The target was AlkB, an alpha-ketoglutarate-dependent dioxygenase from Bacteroidota; the sequence used may cover just one domain. The site lay mostly on beta strands, where a hydrophobic surface was bordered by glutamates and lysines.

Target sequence: MLSGRLNYYRDGNDSVAWHSDKDTIPGLKTEIASVSLGQERNFDFRNKDDHKQQYSIKSEHGSLLLMKPDLQKYWEHRIAKSARPMQARINLTFRKVIV

Starting binder, a nanobody: QVQLVESGGGSVQAGGSLRLSCAASGNTSSILLVGWFRQAPGKEREGVAALLRSIGLTYYADSVKGRFTVSLDNAKNTVYLQMNSLKPEDTALYYCAAILDSIYVRPLNRRYYDYWGQGTQVTVSA

Computed backbone of the complex, before any changes:
Amino acid sequence: MLSGRLNYYRDGNDSVAWHSDKDTIPGLKTEIASVSLGQERNFDFRNKDDHKQQYSIKSEHGSLLLMKPDLQKYWEHRIAKSARPMQARINLTFRKVIV
Amino acid sequence: QVQLVESGGGSVQAGGSLRLSCAASGNTSSILLVGWFRQAPGKEREGVAALLRSIGLTYYADSVKGRFTVSLDNAKNTVYLQMNSLKPEDTALYYCAAILDSIYVRPLNRRYYDYWGQGTQVTVSA
């Protein structure tokens, strides 16, 4: 069965530090679908071996971010704190183990 | 390469129902999302509904929520749009579209879709 998680970001002070998601089952790949609702936030990626390689995507309201297993192997991701006035954001994350 | 063919359009009176079909052929196992779009005369093509094939996640435009349902029949490689409680403002040419690969999409934004069908006309009379 797929697993789902809801994350609530009240304002810019709520954040997630740099990380990679671990495999749900060791040896089996996991695909992640991330649904964003409300306040857009920058979703940052950086290469694990070269932190100067960074990219950002705006997680707009109603958008879908698809993270394939190779992304978790080579990249970290985060949502940085922001001092700018921001509204609330909800993120729904669905994980599917790929056989 | 994916080909999409819509069918099921027609004329109905307001309050009626229609079911559109989008038959996919070619490299169908690579399809990530299927979307339904519509274009009324004098308007831009707008997103109506979309379905993420891997987990069945669906998106709907506010104007059709509760009236339209998108679904998938994997065995037939066919996506359906069930349209209930039709209104004259639903009159449009309806298109099926597909995305094969992407990291970030807006499911109801036509700019993210690479493959398109020819369209099927839906006409709703008062």

All structures were modelled, and the effect of each substitution came from computed interface scores rather than experiments.

At the start, the nanobody's CDR3 paired with a target strand through backbone hydrogen bonds to Leu64 and Leu66, while CDR2 covered the patch around target Phe94. Each candidate was built from, and compared with, the best design so far, called the template.

The first candidate, Tyr104Ile in CDR3, was predicted to bind more weakly. The tyrosine had rested against target Ile57, Lys58 and Ser63, hydrogen bonding to the backbone of Lys58 and Glu60 and the side chains of Glu60 and Ser63. Isoleucine has neither the ring nor the hydroxyl for that role, which may be why the complex could not be modelled reliably.

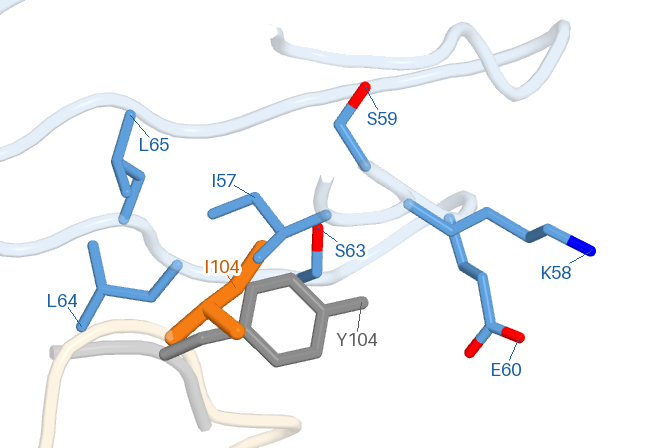
Tyr104Ile, with the old side chain in gray, the new one in orange, and target residues including Ile57, Lys58, Glu60 and Ser63 in blue. In every panel, a dashed line is a polar contact in that particular model; the description keeps to bonds found in a majority of the models.

Val105His/Pro107Phe left computed binding about level and was not kept. Both original residues had touched target Leu64, with Val105 also bonding to its backbone. The nanobody now sat differently, its His105 making a backbone hydrogen bond with target Ser56 and its Phe107 meeting target Ile57, so the result said little about either substitution in the original arrangement.

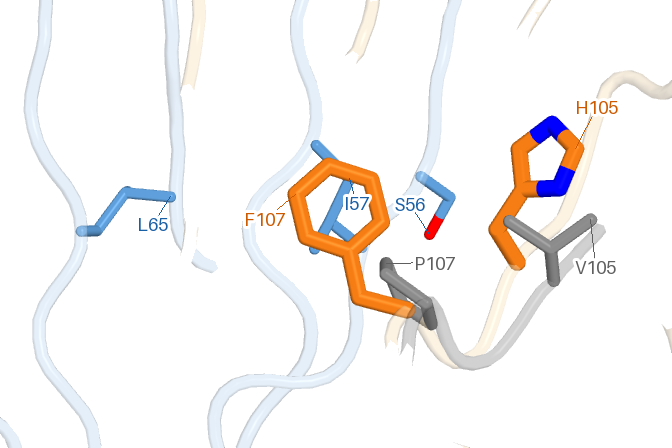
Val105His/Pro107Phe near target Ser56, Ile57 and Leu65, with the old binder overlaid on the new pose.

Arg106Glu brought a large predicted loss. The arginine had lain against target Glu60 and formed a salt bridge with it. No dependable structure emerged, but placing an acid opposite an acid plausibly turned attraction into repulsion.

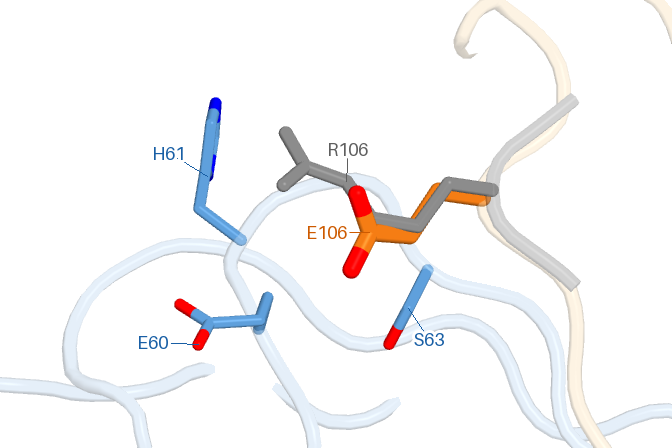
Arg106Glu beside target Glu60, His61 and Ser63.

With Pro107Ala, computed binding went down sharply. The proline had contacted target Leu64, and the variant could not be placed with confidence. Alanine probably offered too little surface here, and losing proline's rigidity without compensation may have added to the cost.

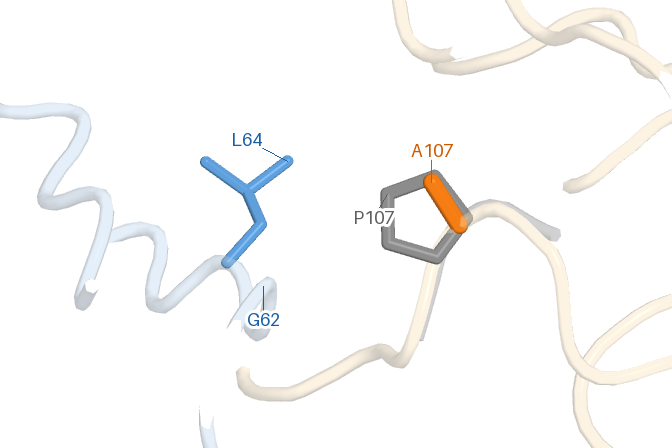
Pro107Ala with target Gly62 and Leu64.

Tyr104Met was inferior by the score, and its binding geometry was uncertain. Methionine is longer and more flexible than isoleucine, but it cannot reproduce the tyrosine's hydrogen bonds around target Glu60 either. Hydrophobicity alone appeared insufficient at this position.

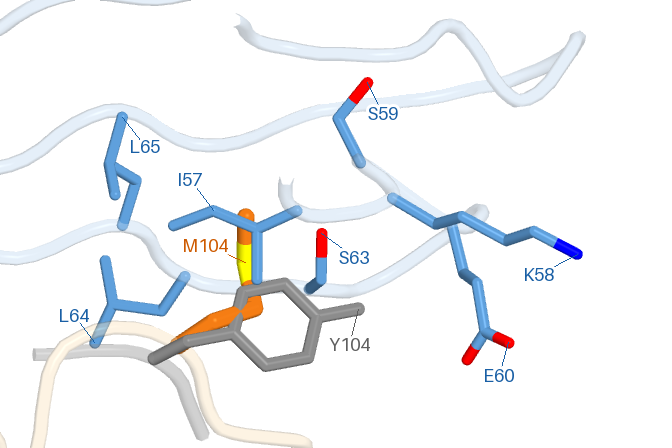
Tyr104Met among target Ile57, Lys58, Glu60 and Ser63.

In CDR2, Ser54Trp made no real difference to predicted binding, and the template stayed. The tryptophan preserved the serine's backbone hydrogen bond to target Lys96 and spread over target Glu31, Ile32, Ala33, Leu66 and Lys96. The contacts did not explain why this extra coverage earned nothing.

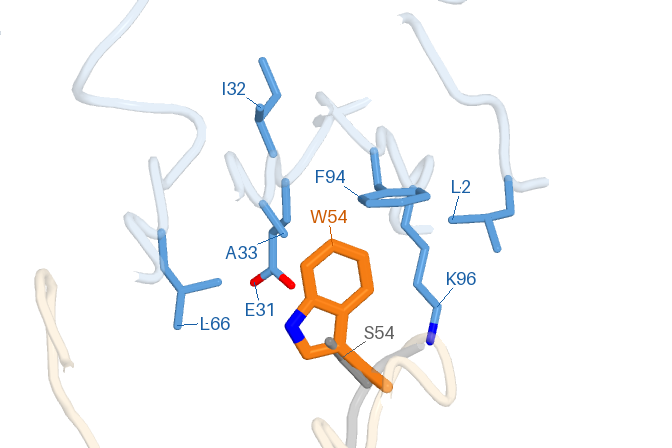
Ser54Trp near target Glu31, Ile32, Ala33, Leu66 and Lys96.

Next door, Ile55Tyr was predicted to bind more tightly and became the template. Isoleucine had touched target Leu2, Phe94 and Lys96. Tyrosine kept those partners, reached target Glu31, Ala33 and Leu66, and hydrogen bonded to both the backbone and side chain of Glu31. A ring with a polar tip seemed well suited to a hydrophobic patch with an acidic edge. That apparently outweighed the loss of binder Leu52's contact with target Leu66 and of the hydrogen bonds from binder Ser54 and Tyr104 to target Lys96 and Ser63, respectively.

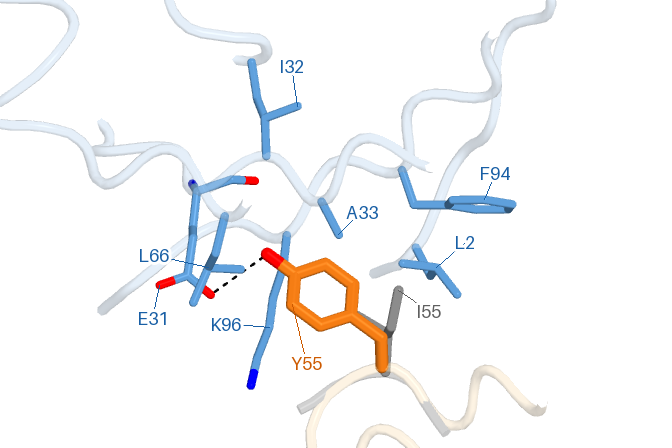
Ile55Tyr among target Leu2, Glu31, Ala33, Leu66, Phe94 and Lys96.

Leu32Gly, in CDR1, was predicted to impair binding. The leucine had only grazed target Leu66, and glycine made no lasting contact, although binder Ser54 now leaned on target Lys96. So light a contact hardly accounted for the loss; the leucine may also have supported the nanobody's own loops.

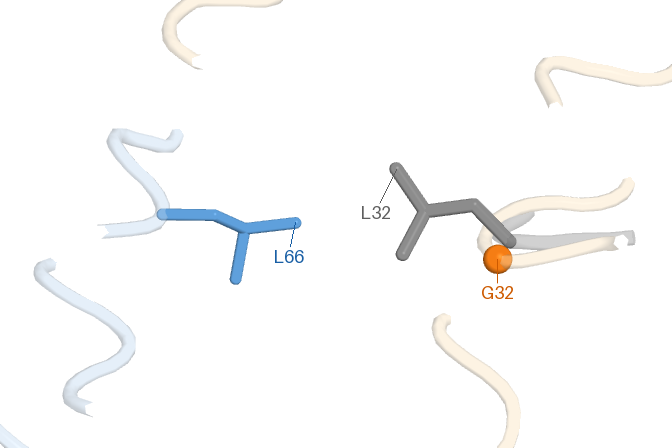
Leu32Gly beside target Leu66.

Tyr55Ile/Leu57Asn was far inferior by the score and gave no trustworthy model. It removed the tyrosine's hydrogen bonds to target Glu31 and put a polar amide where binder Leu57 had met target Phe94. Since the starting design had found a pose with Ile55, the asparagine probably contributed to the damage.

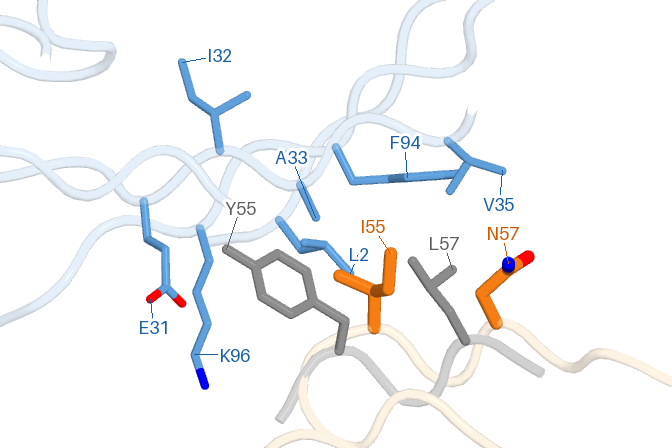
Tyr55Ile/Leu57Asn with target Leu2, Glu31, Val35, Phe94 and Lys96.

Ile103Leu scored on a par with the template and was not adopted. The backbone hydrogen bond to target Leu66 survived, and leucine added contacts with target Ile57 and Leu65. The backbone pairing seemed to matter more than the exact shape of this aliphatic side chain.

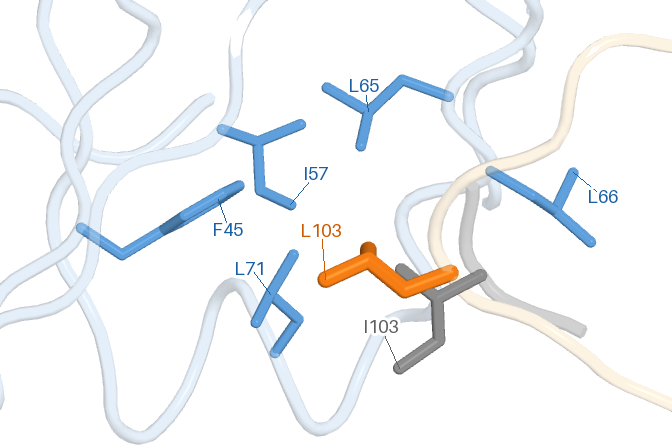
Ile103Leu near target Ile57, Leu65 and Leu66.

Computed binding went down with Asp101Ile. This CDR3 aspartate had formed a salt bridge with target Lys68, whereas isoleucine found no steady partner. A new contact between binder Ser54 and target Lys96 apparently could not make up for the missing charge pair.

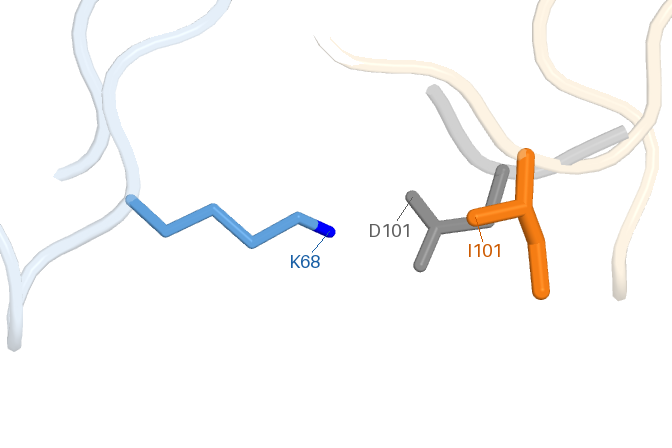
Asp101Ile beside target Lys68.

Ser102Val was neutral by the score and was left behind. Serine and valine alike merely brushed target Leu66, suggesting a peripheral position. Binder Ser54 again settled against target Lys96, without evident benefit.

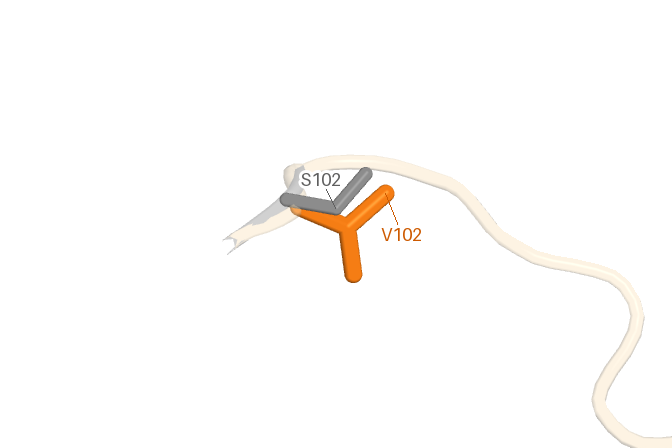
Ser102Val, with no target residue near enough to be drawn.

Tyr55Leu/Tyr104Glu was predicted to bind much more weakly, and no reliable arrangement was found. Both tyrosines were gone, one from beside target Glu31 and the other from beside target Glu60, which might also have repelled the new glutamate. The share of each substitution could not be separated.

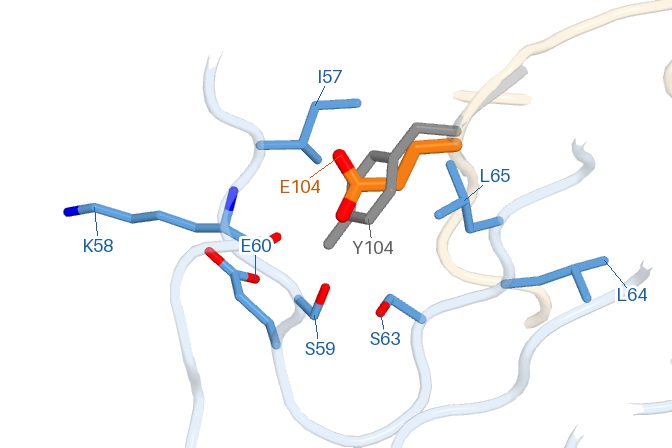
The Tyr104Glu substitution among target Ile57, Lys58, Glu60 and Ser63.

For Leu57Ser/Pro107Leu, predicted binding was essentially unchanged, so the template stood. Binder Ser57 still touched target Phe94. Leu107 retained the proline's contacts with target Ser63 and Leu64 and added both packing and a backbone hydrogen bond at target Gly62. Meanwhile, binder Tyr59 moved from target Val35 to Leu37, His61 and Gly62, and binder Val105 lost its packing against target Leu64. Gains and losses may have cancelled, but proline was evidently replaceable in this setting.

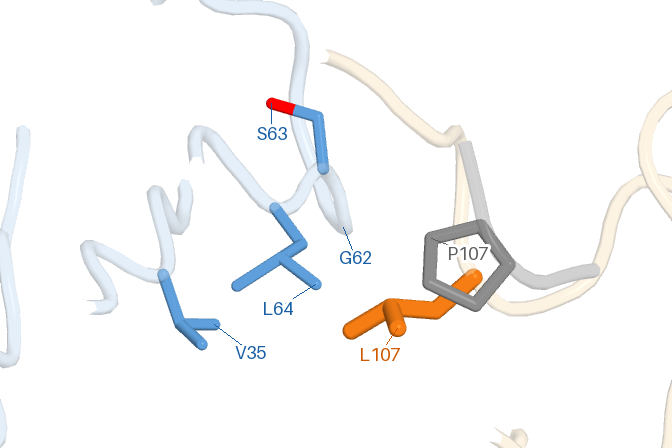
The Pro107Leu substitution with target Val35, Gly62, Ser63 and Leu64.

Pro107Arg gave a predicted loss. Arginine stayed against target Leu64 and hydrogen bonded to the backbone of target Gly62, but the proline's contact with target Ser63 disappeared, as did binder Tyr59's with target Val35. A charged group was perhaps a poor match for this largely nonpolar surface.

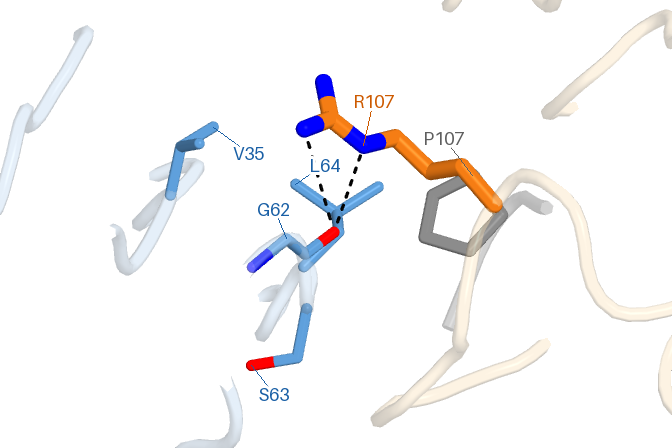
Pro107Arg near target Val35, Gly62, Ser63 and Leu64.

Ser54Arg/Pro107Tyr was superior by the score, and both substitutions joined Tyr55 in the template. Where serine had scarcely reached target Lys96, Arg54 lay against it and formed a salt bridge with target Glu31, though it also approached the like charge of target Lys68. Tyr107 gave up the proline's contact with target Leu64, covered target Val35, Gly62 and Ser63, and made a backbone hydrogen bond with Gly62.

The neighbours adjusted too: binder Arg106 exchanged its salt bridge with target Glu60 for a hydrogen bond to the backbone of target His61, and binder Tyr55 left target Leu66. Either the new charge pair or the broader aromatic contact could have driven the predicted gain, as neither substitution was tested alone.

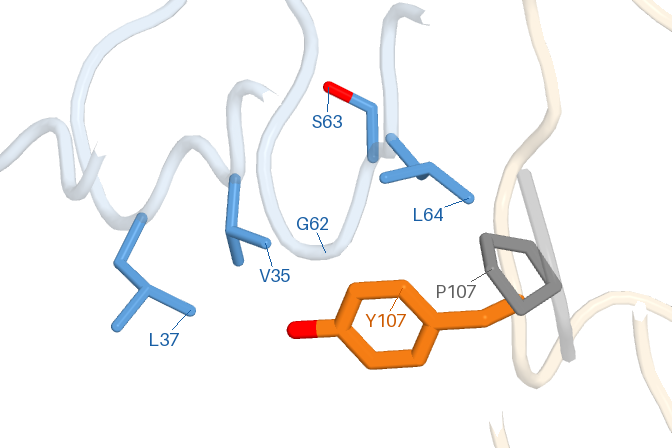
The Pro107Tyr substitution among target Val35, Leu37, Gly62, Ser63 and Leu64.

With Tyr59Trp in CDR2, computed binding went up, and the substitution was carried forward. Both rings rested on target Val35, and binder Leu57 now also reached target Leu2. The larger indole probably covered this hydrophobic spot more fully, or helped seat the adjoining loop.

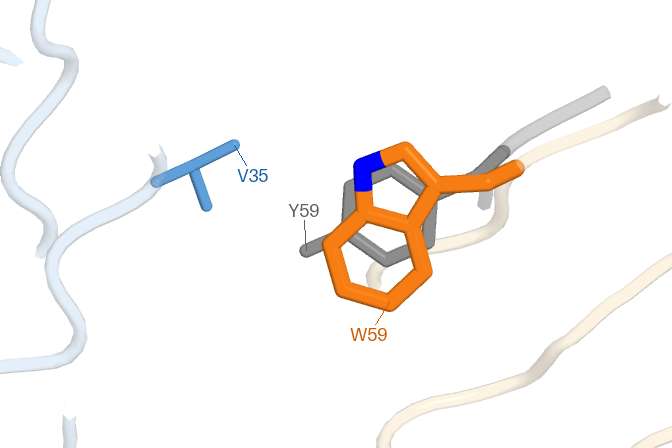
Tyr59Trp beside target Val35.

Asp101Trp was predicted to impair binding. In this template the aspartate only skimmed target Lys68, while tryptophan lay against both Leu66 and Lys68 of the target. Binder Tyr55 and Ile103 gained contacts and binder Arg54 no longer sat near Lys68, but binder Leu57 and Tyr104 lost target Leu2 and Leu65, respectively. These mixed changes gave no clear explanation. Taken with Asp101Ile, the result suggested that a negative charge near target Lys68 was useful even without a close salt bridge.

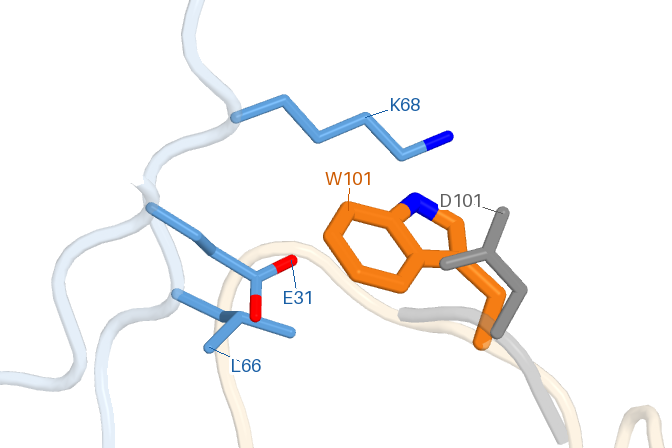
Asp101Trp with target Glu31, Leu66 and Lys68.

Tyr55Ile, this time alone, produced a large predicted loss. Isoleucine held on to target Leu2 and Phe94 but lost the contacts with target Glu31, Ala33, Arg95 and Lys96, along with the hydrogen bonds to Glu31. Binder Leu57 and Tyr104 also lost contacts. The later substitutions had evidently not made this tyrosine dispensable.

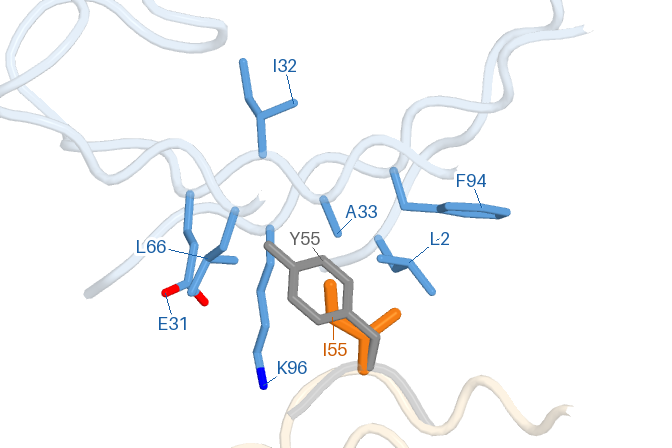
Tyr55Ile among target Leu2, Glu31, Ala33, Phe94 and Lys96.

The best design overall was Ser54Arg/Ile55Tyr/Tyr59Trp/Pro107Tyr. It was predicted to bind far more tightly than the starting nanobody, and its interface was modelled with confidence.

Final sequence: QVQLVESGGGSVQAGGSLRLSCAASGNTSSILLVGWFRQAPGKEREGVAALLRRYGLTWYADSVKGRFTVSLDNAKNTVYLQMNSLKPEDTALYYCAAILDSIYVRYLNRRYYDYWGQGTQVTVSA

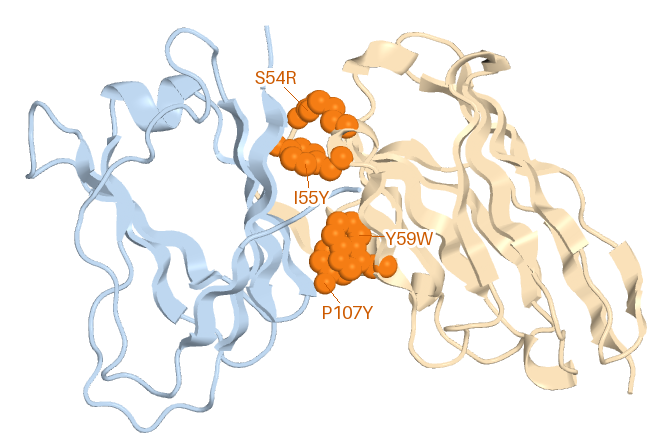
The whole final complex, with the target in pale blue, the binder in pale orange and the side chains that differ from the start as orange spheres.

For this target, the predictions favored a binder whose CDR3 backbone paired with the target's, from binder positions 103, 105 and 107 to target Leu66, Leu64 and Gly62. They also favored tyrosines at binder positions 55 and 104, each combining a well-packed ring with hydrogen bonds to an acidic edge, at target Glu31 and Glu60 respectively. Around target Val35, they preferred tryptophan at binder position 59. Tyrosine at 107 and arginine at 54, facing target Glu31, were supported only as a pair. The best design also retained binder Asp101 near target Lys68, Arg106 near target Glu60, and leucines at 32 and 57.

The predictions argued against aliphatic replacements for the tyrosines at binder positions 55 and 104, an acid at 106, hydrophobic residues at 101, glycine at 32, and alanine or arginine at 107. Extra contact alone, as with tryptophan at 54 or 101, did not raise computed binding; larger side chains seemed to pay off where their chemistry also matched the surface beneath them.